The starting design is a 64-residue minibinder that lays two of its three helices against trafficking protein particle complex subunit 3 from Dictyostelium discoideum, while a short strand pairs with a target strand. Every structure and effect here is predicted, with no binding measurements involved.

Target: MSKKYDKLGNDVFNKVEKINSELFTLTYGALVTQLIKDYEDIEQVNIKLEQMGYNIGIRLIEEFLAKSGIGRCSDFIETAEVIAKVGFKMFLGVNAHVGDWDANRKEFHLTIEDNPLIDFVELPDQYKHKLYYSNILCGVMRGALEMVQMKVKCTFVKCTLSDDSTSEIKVVLEEVLSDMIPVGYD

Starting design: MEEEKRKLEGLIARLLDDGDEAAVDEIIELAKESAREDPGPKQVSAVLLYNFAYDAYEILKEVR

The binder's first helix meets target Leu23, Leu26 and Ala30, and its third covers a hydrophobic patch around target Phe24. Each mutant is compared with the working design, the best so far, which changes only when a mutant improves on it.

## Ala46

What does A46N do at the start of the third helix? Predicted affinity falls. Asparagine keeps the backbone hydrogen bond to target Glu17 and adds another bond there, but loses contact with target Lys18. The added bond may not repay the cost of stripping water from the amide.

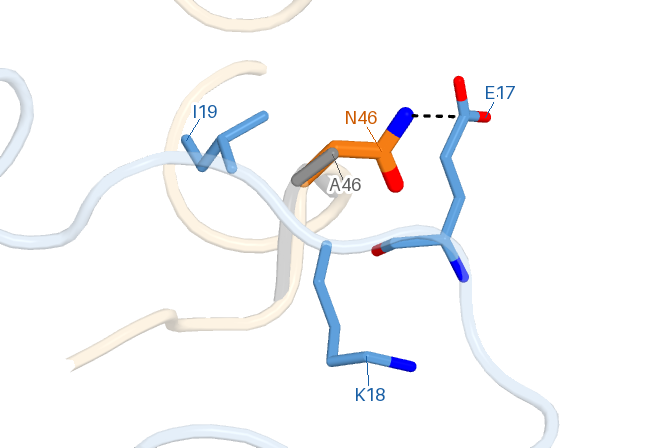
A46N beside target Glu17 and Lys18, with the old side chain gray, the new one orange and target residues blue. Only one of the repeated predictions is pictured each time, with dashes for its possible hydrogen bonds; a bond that most other predictions lack is treated as absent in the text.

## Met1 and Pro39

How do two loop edits, M1Y and P39Q, fare together? The mutant is predicted to bind worse. Tyrosine extends methionine's contact with target Asn20 to Glu22 and Leu23, while glutamine trades proline's backbone bond to Asn20 for a bond to target Lys18. Either edit could be responsible.

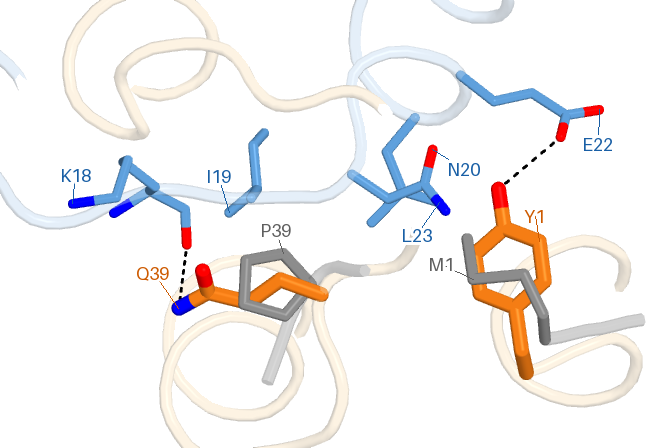
M1Y and P39Q near target Lys18, Asn20 and Glu22.

## Ile59

And I59Y, late in the third helix? Predicted affinity rises, and Tyr59 joins the working design. Isoleucine touches target Met52, whereas tyrosine reaches Leu35 and Lys48. The longer aromatic side chain may fit this surface better, although binder Val63 loses its contacts.

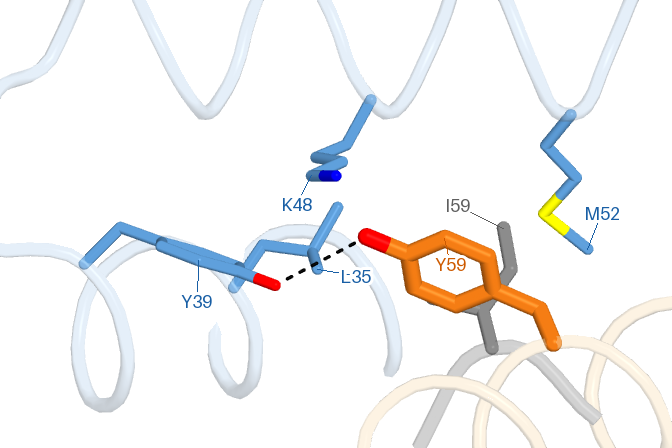
I59Y among target Leu35, Lys48 and Met52.

## Ile12 and Val47

What if I12S in the first helix accompanies V47R in the third? Predicted affinity decreases. Serine only grazes target Thr27 and Ala30, where isoleucine rests. Arginine gains a salt bridge to target Glu63 but leaves Phe91. Lost hydrophobic contact at either site could explain the decline.

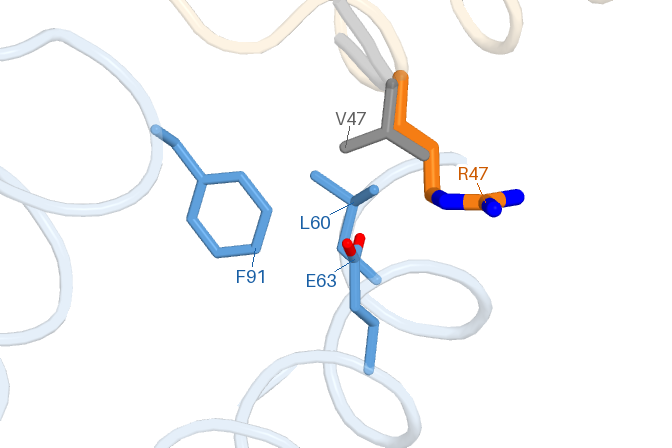
V47R with target Leu60, Glu63 and Phe91.

## Lys42

Does K42H, in the loop before the strand, matter? Predicted affinity hardly moves. The salt bridge to target Asp119 disappears while backbone pairing with Ser21 survives, suggesting that the charge is dispensable.

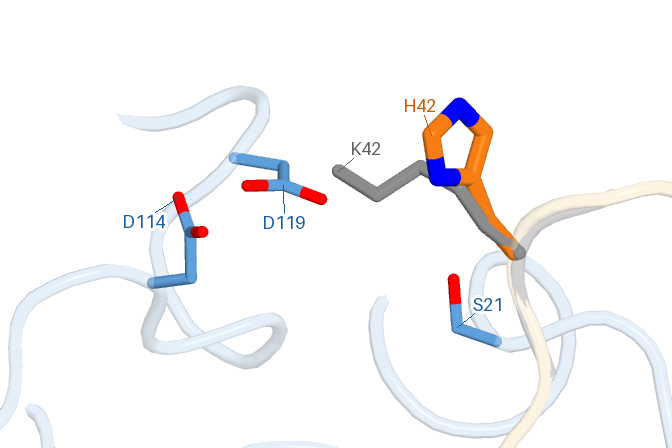
K42H near target Ser21, Asp114 and Asp119.

## Leu49

What comes of shifting a side-chain branch with L49I? The mutant is predicted to bind about as well. This third-helix residue gives up target Thr27 but keeps its hydrophobic partners, Ile19 and Phe24.

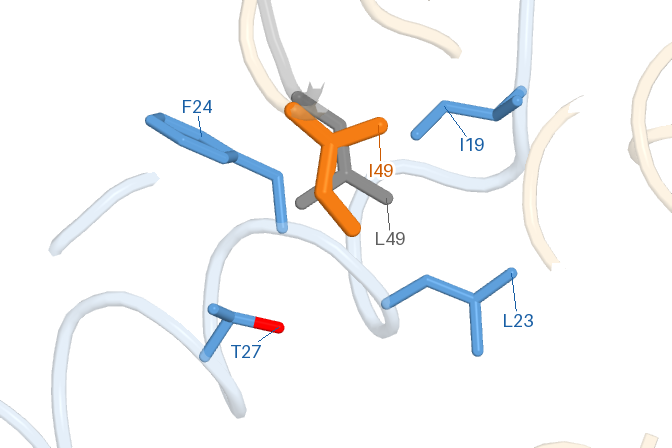
L49I against target Ile19, Phe24 and Thr27.

## Val44 and Val47

Suppose two valines grow, through V44Y in the strand and V47I nearby: what follows? Predicted affinity holds steady. Tyrosine keeps the pairing with target Ile19 and adds Phe24 and Pro116, while isoleucine adds target Glu63. Contacts lost elsewhere, including those at target Asn20, may offset these gains.

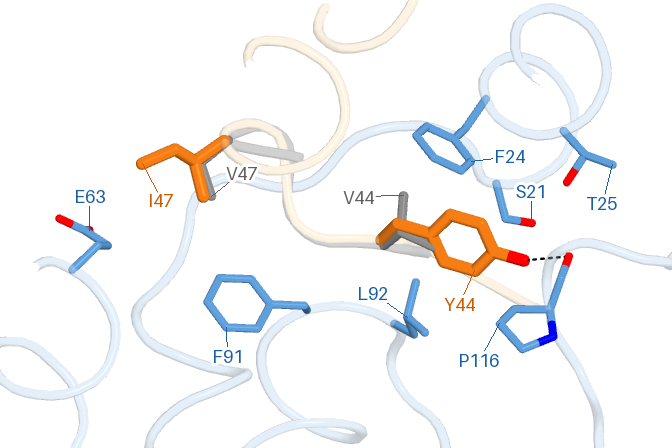
V44Y and V47I with target Phe24, Glu63 and Pro116.

## Leu48

How does the third helix take the shorter side chain of L48V? Predicted binding is much the same. Valine still meets target Phe24 and exchanges Leu92 for Phe91, one hydrophobic neighbor for another.

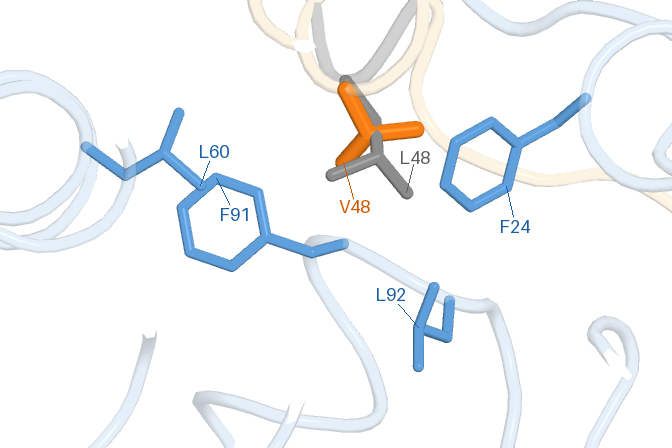
L48V beside target Phe24, Phe91 and Leu92.

## Ile28 and Val47

What about I28V in the second helix, together with V47E? Predicted affinity increases sharply, and both edits enter the working design. Binder position 28 has no lasting target contact before or after. Glutamate loses target Phe91 and only brushes Leu60, while binder Asn51 gains a backbone hydrogen bond to target Arg59. These contacts do not explain so large a gain, and neither edit can be credited alone.

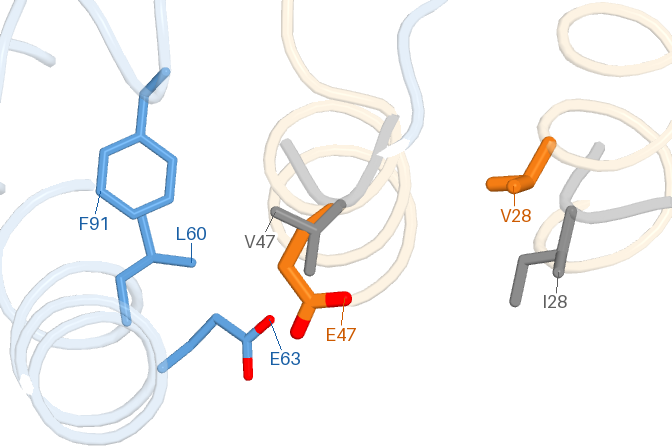
The I28V and V47E mutant, with target Leu60, Glu63 and Phe91.

## Ala46 again

How does an acid fare here, with A46E? Predicted affinity stays level. The backbone bond to target Glu17 persists, and a new contact with Ile19 may balance repulsion between the two glutamates.

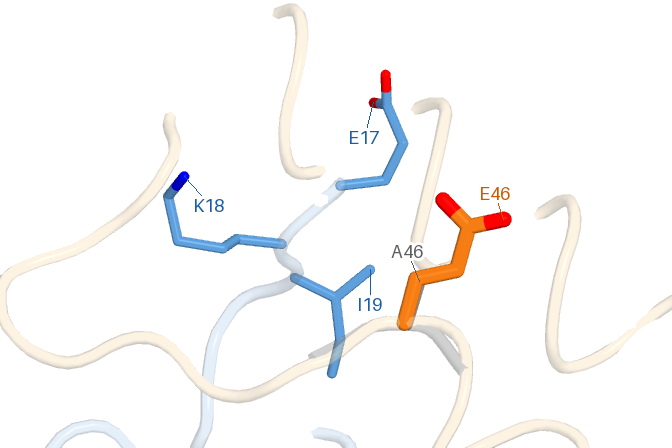
A46E near target Glu17 and Ile19.

## Val44 and Asn51

What happens when V44Y is paired with N51I, in the third helix? The mutant is predicted to bind far worse. Tyrosine adds hydrogen bonds to the target backbone at Pro116 and Leu117, but isoleucine forfeits asparagine's bonds to target Arg59 and its contact with Ile56. Since V44Y is tolerated in the earlier pair, suspicion falls on N51I or the combination.

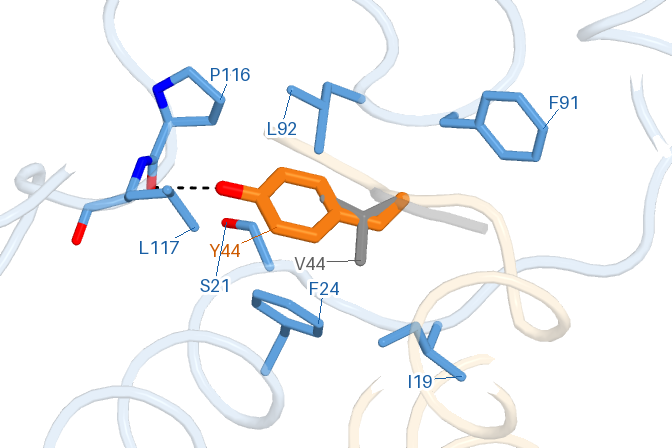
V44Y with target Ile19, Pro116 and Leu117.

## Asn51

And N51Y alone? Predicted affinity is essentially unchanged. Tyrosine also lacks the hydrogen bonds to target Arg59, but lies against that residue and retains Ile56 and Leu60. Those bonds therefore seem replaceable, perhaps when a broad ring covers the site.

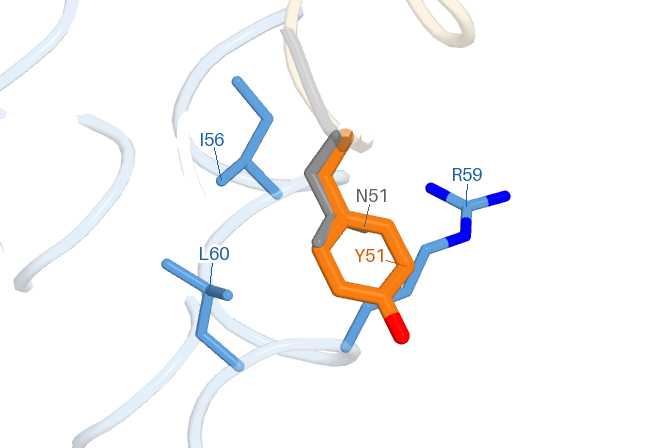
N51Y against target Ile56, Arg59 and Leu60.

## Val44

Does V44L change anything? Predicted binding remains similar. Leucine keeps valine's contacts and adds target Pro116. Backbone pairing with target Ile19, common to every variant here, probably matters more than extra bulk.

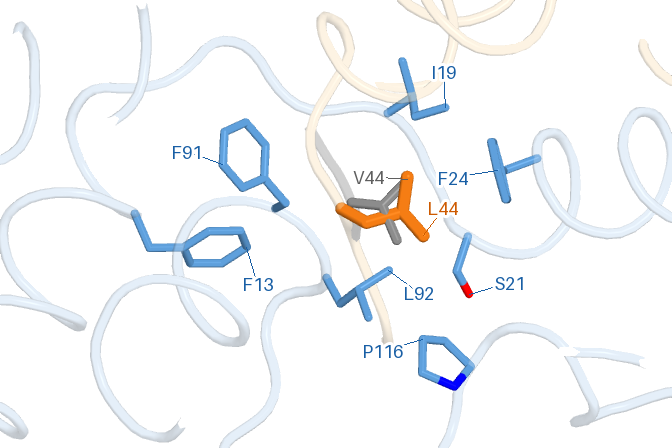
V44L among target Ile19, Phe24, Leu92 and Pro116.

## Phe52

What follows from F52I, in the middle of the third helix? Predicted affinity rises, and the working design takes Ile52. Isoleucine keeps target Phe24 and Tyr28 but gives up Thr27, Leu31, Ile56 and Ile136. Meanwhile, binder Ala35 and Gln43 reach target Ile19, so the smaller side chain may let the binder settle more comfortably.

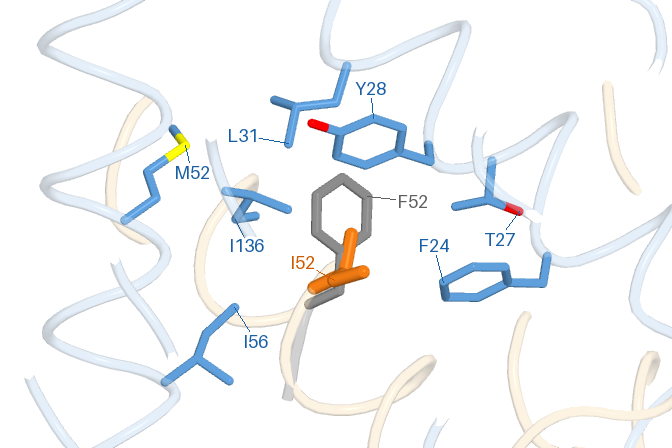
F52I with target Phe24, Tyr28, Leu31 and Ile136.

## Lys5

How does K5I affect the first helix's hold? Predicted affinity barely shifts. Contact with target Glu22 goes, salt bridge included, while contact with Leu26 remains, suggesting that this charge pair contributes little.

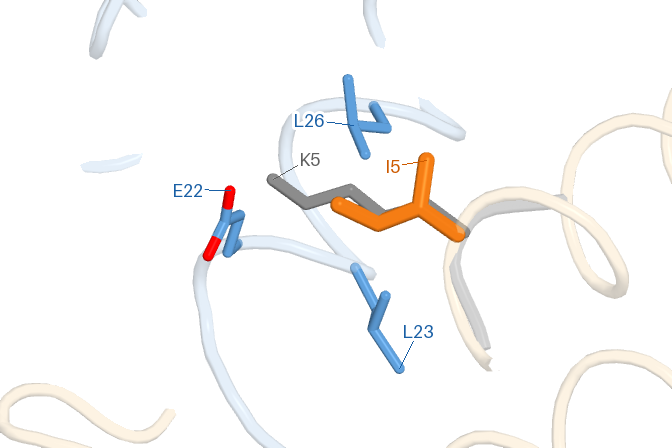
K5I beside target Glu22 and Leu26.

## What the target wants

The best design carries I28V, V47E, F52I and I59Y, and is predicted to bind far better than the start, with a confidently modelled interface.

Final design: MEEEKRKLEGLIARLLDDGDEAAVDEIVELAKESAREDPGPKQVSAELLYNIAYDAYEYLKEVR

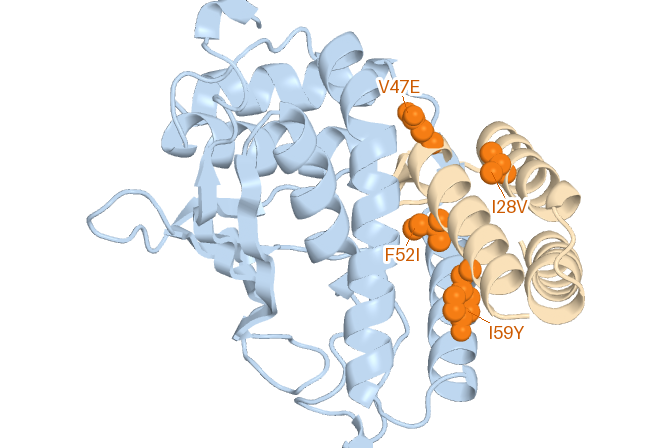
The final complex, with the target pale blue, the binder pale orange and the edited side chains as orange spheres.

The predictions favor a binder whose backbone at positions 42 and 44 to 46 bonds to target Ser21, Ile19, Phe91 and Glu17, with aliphatic side chains at 48, 49 and 52 around target Phe24. Binder Leu8, Ile12 and Leu16 supply a second hydrophobic face. Isoleucine is preferred to phenylalanine at 52, and tyrosine to isoleucine at 59. Val28 and Glu47 are favored as a pair, even though Glu47 ends up near the like charge of target Glu63. Binder position 51 accepts asparagine or tyrosine against target Ile56 and Arg59.

The predictions disfavor A46N and the pairs M1Y with P39Q, I12S with V47R, and especially V44Y with N51I. Extra bulk, hydrogen bonds or salt bridges do not by themselves promise higher predicted affinity.